Interviewer: The target is a viral N-acetyltransferase domain-containing protein: MDRPPIHRLRRESNPHRPTLQNRVYVMVGDEVASEVEFDIALCDIAWVRTYAGHADRGYATLALADAVDWLRESGQCRSVSLFMWPQYGADYQRLYGFYRRLGFRPATRTERRKVWDRRPCRLVRDL

The starting binder is an antibody Fv, numbered sequentially along each chain: VH: EVQLQQSGAELVRPGALVKLSCKASGFTLKYHYMHWVKQRPEQGLELIGWIDADNGKTIYDPKFQDKASITADTSSNTAYLQLSSLTSEDTAVYYCARLEGRYQFYWGQGTTLTVSS VL: DIKMTQSPSSMSASLGESVTITCKASRDVFEFLSWYQQKPWKSPKTLIYYYNILEDGVPSRFSGSGSGQDYSLTISSLESDDTATYYCLQHFDDPPTFGSGTKLELK

Computed backbone of the complex, before any changes:
């Protein structure tokens, strides 16, 4: 049974280019627990990170869900994409499962084959 | 405004050990990676390695695995590069840099290290 | 590791001309490529990131292009201030790797 984490969402934009370098932070107290960087102008998630001590609390899910909501609110994107490749020792199948739970899927037969082969691939979600 | 302020030039003897510093301002180092880059006189840029300041994990280019030690002190917002068993091959400018994400790539001013017998 | 083959290693060009510098990666880097300008005794400065997005303050006569393994930096309407060494960097896969550099001199 998961208890709800105490957290606060914070949205941030580049003031000079408000549809680039868009960020969602999950805050726990004064600490950043997780963040998502994305570009509304590209309809694309740039990266997702959860910080030490905050793993497995659902914070990355919260951050990415709010980024998706923000992309939907913008009205500029029919779908959002991301490029999936594990970095810094991350597990491929765990990362894929994470994105799949948030509605991201390989959009073509070619991309589905890349997932089967554990290769770099692009995932897409309808907004 | 983001700045990476590096420590001053070093003149050291072969076989010595040196520790170079890189103080970040304008961002919280704990939430970022810090890279170290070597450039010998009139040569190209070589990545030494980087640290995830959040958890202290380091990754090194194999050429530098036995030469370099990268650390970070989040309380002082400062990253460090330690170089051991110095030789003339280590004479170079050393840069700290934040080379992560899609944007926001920043470089320190460089620290000149001269290894002279 | 992904190897970056940058060419040419050096070039000379006249004011007002256009030049193109290329980087070829040993594997697809999926547009995770940036370009830097370095003048003697100075740290590198970012020109372009994510293959074609200019850094704030960089003149529009600089442009990036490419996909997959093949990327280019084009400098149009060359000015004397463009004398520098130019580097590409891939940051798709660990470790990030630099091109060997292109030294540009104005005639």

What does the site offer?

Designer: The target presents aromatics (Trp47, Tyr51, Phe83, Trp85, Tyr88), acids (Glu37, Asp39, Asp44) and arginines (Arg17, Arg23, Arg49). All structures and outcomes here are computed, not measured.

Interviewer: Would light aspartate 93 to lysine tighten or loosen the grip?

Designer: Loosen it, the prediction says. This reverses a charge in CDR-L3, but neither the start nor the variant is placed reliably, so contacts cannot explain it.

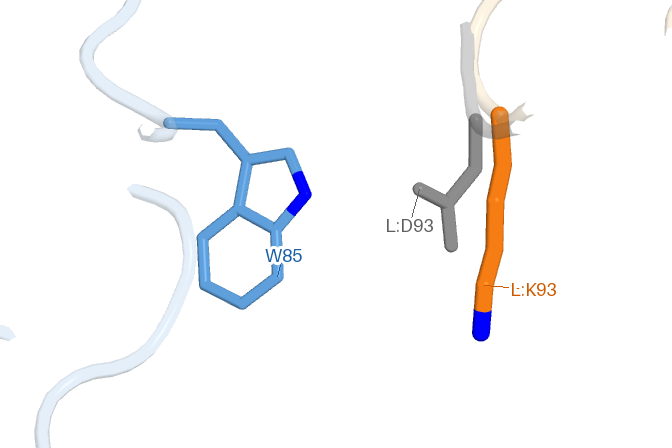
Light aspartate 93 to lysine beside target Trp85, with the old side chain gray, the new orange and target residues blue. Only one of the repeated predictions is pictured each time, with dashes for its possible hydrogen bonds; the discussion ignores those that don't recur across predictions.

Interviewer: What happens to affinity with heavy asparagine 55 to aspartate?

Designer: Predicted affinity falls. CDR-H2 gains a negative charge, with still no dependable pose to interpret.

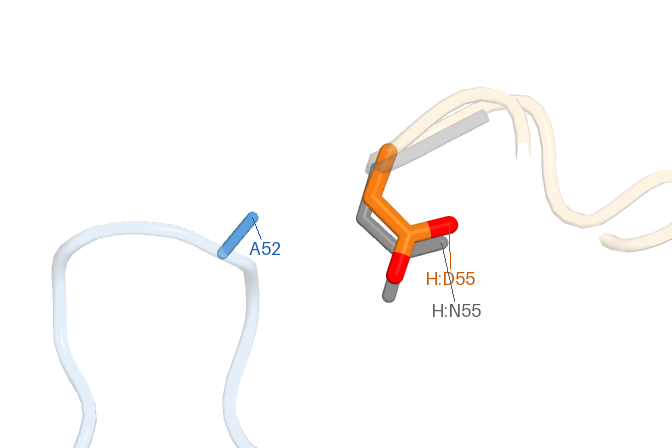
Heavy asparagine 55 to aspartate, with target Ala52.

Interviewer: Which way would binding move with heavy arginine 102 to tyrosine?

Designer: Downward, as modelled. CDR-H3 loses a positive charge, and its placement stays uncertain. The start remains the reference, our best design so far.

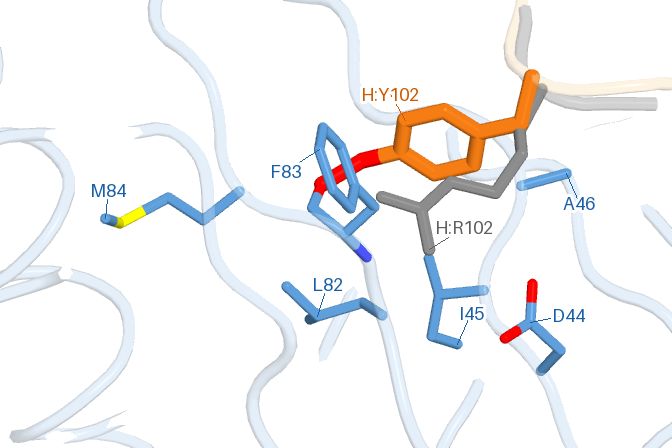
Heavy arginine 102 to tyrosine near target Asp44, Ala46 and Phe83, with the old binder laid onto the new pose.

Interviewer: With heavy tyrosine 103 to arginine and light glutamate 55 to alanine, is the complex more or less stable?

Designer: Far more stable in the prediction, and this becomes the reference. A credible pose emerges: heavy Arg103 in CDR-H3 rests against target Gln21 and forms a salt bridge with target Glu37, despite the target's Arg23 nearby. Light Ala55 in CDR-L2 grazes target Arg17. Both mutations make the binder more positive, which may suit the site's acids, but neither earns the credit alone.

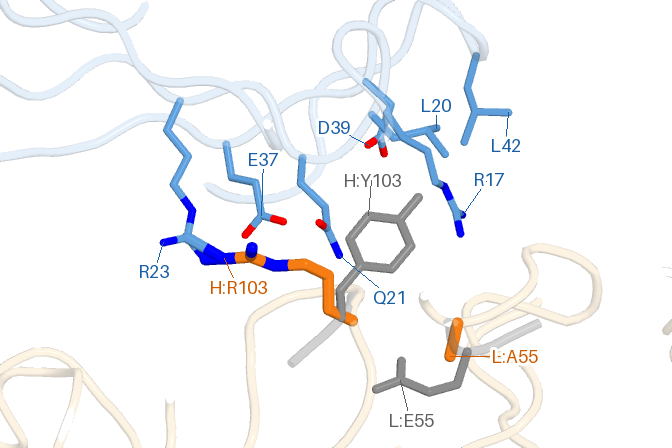
Heavy tyrosine 103 to arginine and light glutamate 55 to alanine, with target Arg17, Gln21, Arg23 and Glu37.

Interviewer: Does heavy arginine 102 to glutamate, with light aspartate 93 to serine, strengthen binding?

Designer: No, predicted binding gets far weaker, and the pose becomes unreliable. In the reference, heavy Arg102 pairs with target Asp39 and Asp44, while light Asp93 only brushes target Trp85. Putting an acid against those acids is the likelier cause, though the mutations come together.

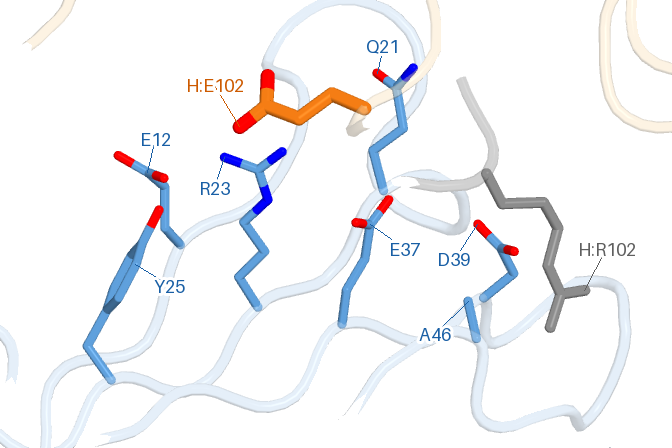
Heavy arginine 102 to glutamate near target Glu37, Asp39 and Ala46, with the variant laid onto the earlier pose.

Interviewer: Is light phenylalanine 32 to tyrosine, plus light tyrosine 50 to glycine, an upgrade or a downgrade?

Designer: A predicted downgrade. Packing between light position 32 in CDR-L1 and target Phe83 dwindles, and light position 50 in CDR-L2 loses its faint contact with target Arg122. A new hydrogen bond from heavy Glu100 to target Gln21 apparently cannot compensate.

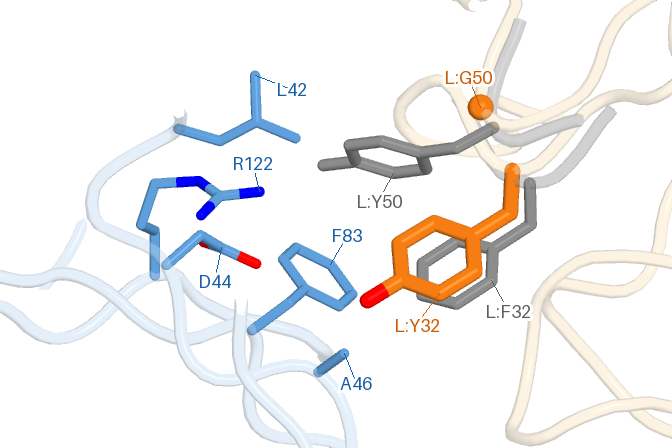
Light phenylalanine 32 to tyrosine and tyrosine 50 to glycine, with target Phe83 and Arg122.

Interviewer: Would heavy aspartate 52 to glutamate tighten or loosen the grip?

Designer: Loosen it greatly, by the prediction. Heavy Asp52 in CDR-H2 forms a salt bridge with target Arg49, whereas the variant has no trustworthy pose. The charge is unchanged, so the extra length probably fits poorly.

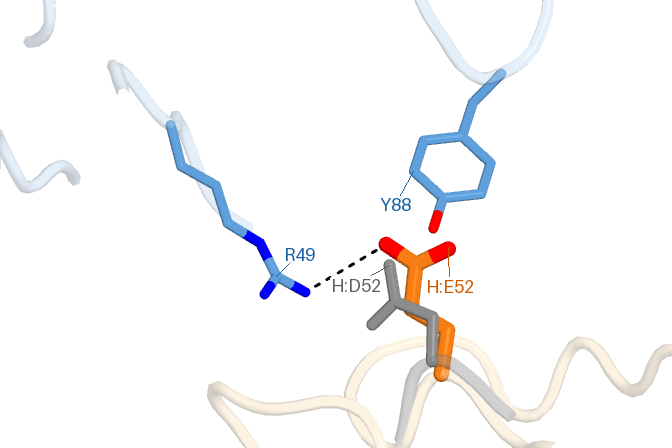
Heavy aspartate 52 to glutamate, with target Arg49 and Tyr88.

Interviewer: What does heavy tyrosine 31 to leucine do to affinity?

Designer: Computed affinity falls sharply, and the placement becomes uncertain. This CDR-H1 tyrosine lies against target Val32 and Tyr51 and hydrogen-bonds to that valine's backbone. Leucine has neither the ring nor the hydroxyl, which plausibly explains the loss.

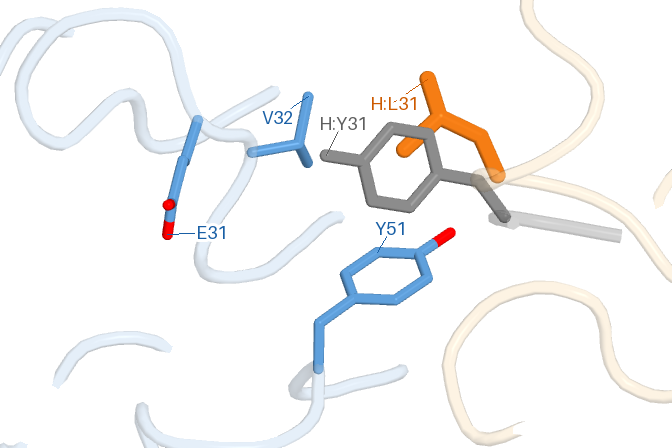
Heavy tyrosine 31 to leucine, with target Glu31, Val32 and Tyr51.

Interviewer: If the reference acquires light phenylalanine 30 to tyrosine, which way does binding move?

Designer: Upward, as modelled, so the mutation is kept. Either ring in CDR-L1 sits against target Phe83 and Pro120. Elsewhere, heavy Tyr33 gains a hydrogen bond to target Arg49, but the local contacts do not explain the improvement.

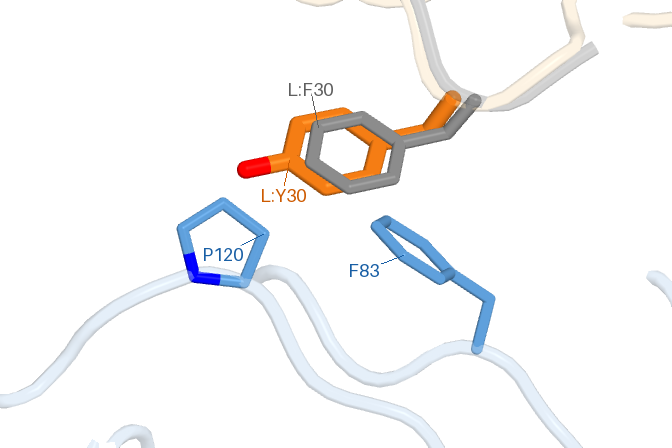
Light phenylalanine 30 to tyrosine, with target Phe83 and Pro120.

Interviewer: Would heavy aspartate 52 to glutamate, with light tyrosine 50 to histidine, make the complex more or less stable?

Designer: Less stable, in the prediction. Heavy Glu52 keeps the salt bridge to target Arg49 this time, and that arginine gains a hydrogen bond to the heavy Tyr31 backbone but loses the one to heavy Tyr33. Light His50 also lacks the tyrosine's hydrogen bond to target Arg122. Either mutation could be responsible.

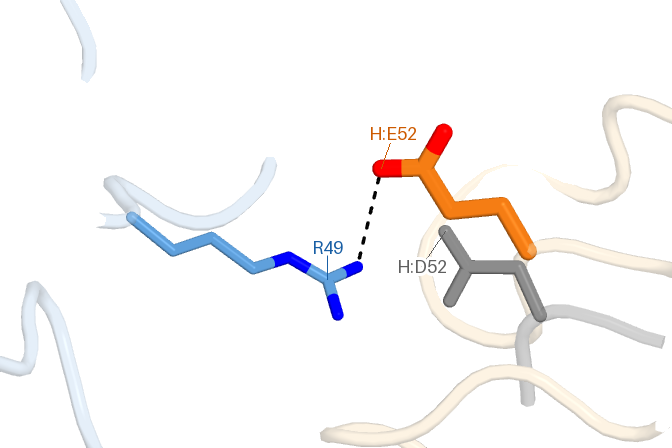
Heavy aspartate 52 to glutamate, with target Arg49.

Interviewer: Does heavy glutamate 100 to leucine strengthen binding?

Designer: Yes, predicted binding strengthens, giving a new reference. This CDR-H3 glutamate pairs with target Arg23 but sits close to target Glu37. Leucine merely skims target Trp47, so relief from repulsion may outweigh the lost salt bridge.

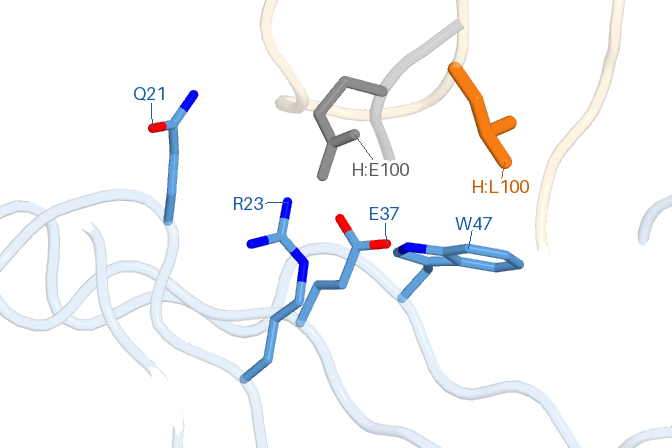
Heavy glutamate 100 to leucine, with target Arg23, Glu37 and Trp47.

Interviewer: Is heavy phenylalanine 105 to leucine, with light histidine 91 to threonine, an upgrade or a downgrade?

Designer: A downgrade, as computed. Neither position, in CDR-H3 and CDR-L3 respectively, touches the target consistently before or after. Heavy Arg102 even gains contacts with target Trp85 and Gln87, so the drop is unexplained.

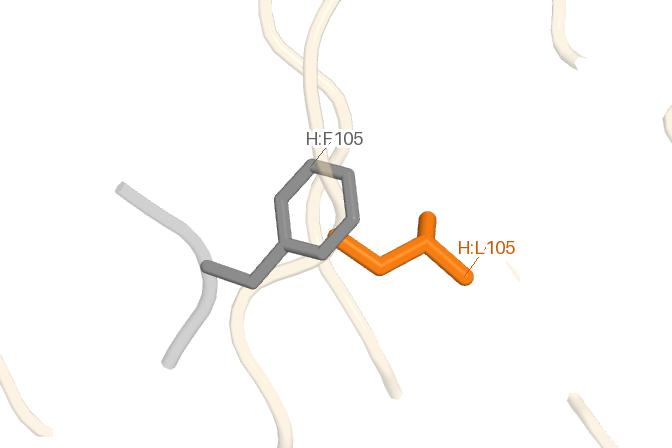
Heavy phenylalanine 105 to leucine, with no target residue close enough to draw.

Interviewer: Would heavy threonine 28 to lysine, with heavy phenylalanine 105 to leucine, tighten or loosen the grip?

Designer: Tighten it, the prediction says, and both join the reference. Heavy Lys28 in CDR-H1 just reaches target Asp30, where threonine makes no lasting contact. Heavy Leu105 still has no stable partner, while heavy Arg102 adds a hydrogen bond to the target's Asp44 backbone. The lysine's charge may help, but its effect is not isolated.

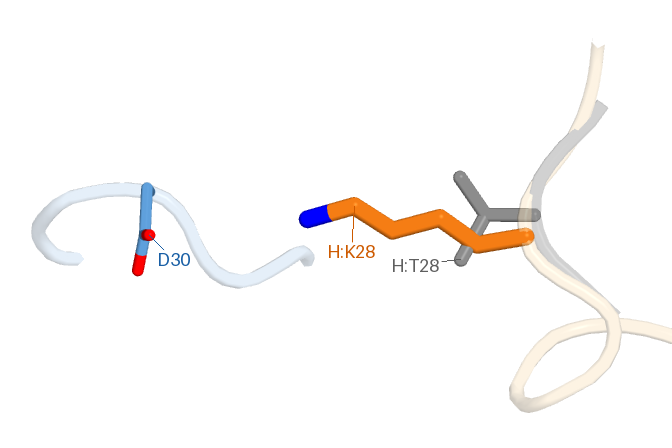
Heavy threonine 28 to lysine, with target Asp30.

Interviewer: What happens to affinity with heavy arginine 102 to lysine and heavy glutamine 104 to aspartate?

Designer: Predicted affinity falls steeply. Heavy Lys102 keeps the salt bridge to target Asp44 but loses both the backbone hydrogen bond and the bridge to target Asp39. Heavy Asp104 turns a faint contact with target Gln21 into a hydrogen bond, and heavy Arg103 regains a bridge to target Glu37. Arginine's broad, branched tip may matter more than those gains, though the added acid could also hurt.

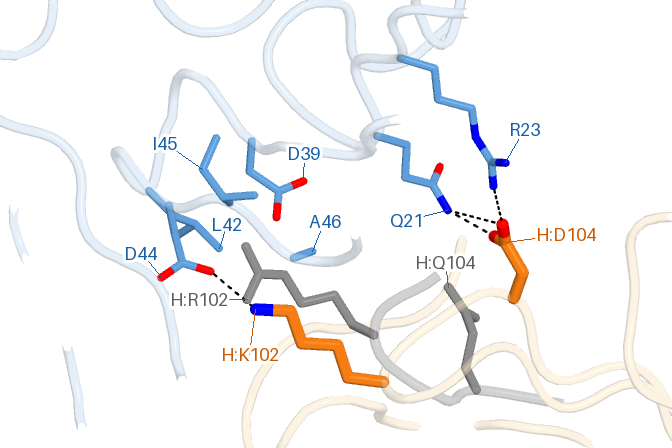
Heavy arginine 102 to lysine and glutamine 104 to aspartate, with target Gln21, Asp39 and Asp44.

Interviewer: Which design comes out best?

Designer: The one carrying heavy Lys28, Leu100, Arg103 and Leu105 with light Tyr30 and Ala55, predicted to bind far better than the start: VH: EVQLQQSGAELVRPGALVKLSCKASGFKLKYHYMHWVKQRPEQGLELIGWIDADNGKTIYDPKFQDKASITADTSSNTAYLQLSSLTSEDTAVYYCARLLGRRQLYWGQGTTLTVSS VL: DIKMTQSPSSMSASLGESVTITCKASRDVYEFLSWYQQKPWKSPKTLIYYYNILADGVPSRFSGSGSGQDYSLTISSLESDDTATYYCLQHFDDPPTFGSGTKLELK

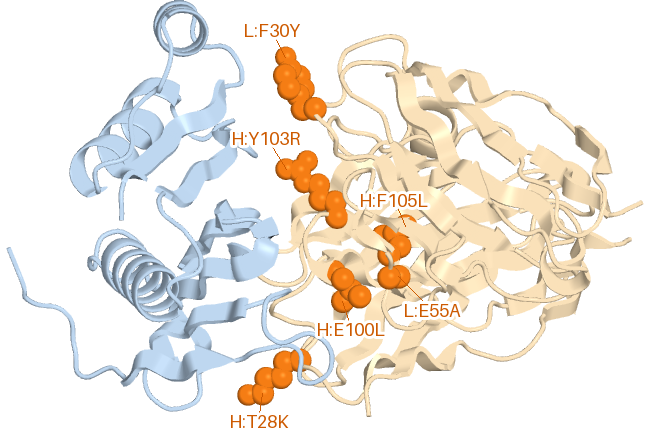
The final complex, target pale blue and binder pale orange, with side chains that differ from the start as orange spheres.

Interviewer: What does this target want from a binder?

Designer: The predictions favor arginine at heavy 102, spanning target Asp39 and Asp44, a short acid at heavy 52 facing target Arg49, and tyrosine at heavy 31 against target Val32 and Tyr51. Heavy Tyr33 and Asp54 also engage target Arg49, and heavy Trp50 and Lys57 meet target Tyr88. Aromatics at light 30, 32 and 92 surround target Phe83, while light Asp56 pairs with target Arg17.

They favor leucine over an acid at heavy 100, near target Glu37. They disfavor replacing heavy Arg102, lengthening heavy Asp52 or removing the heavy Tyr31 ring. Keeping a side chain's charge is not always enough, because its shape and reach seem to count too.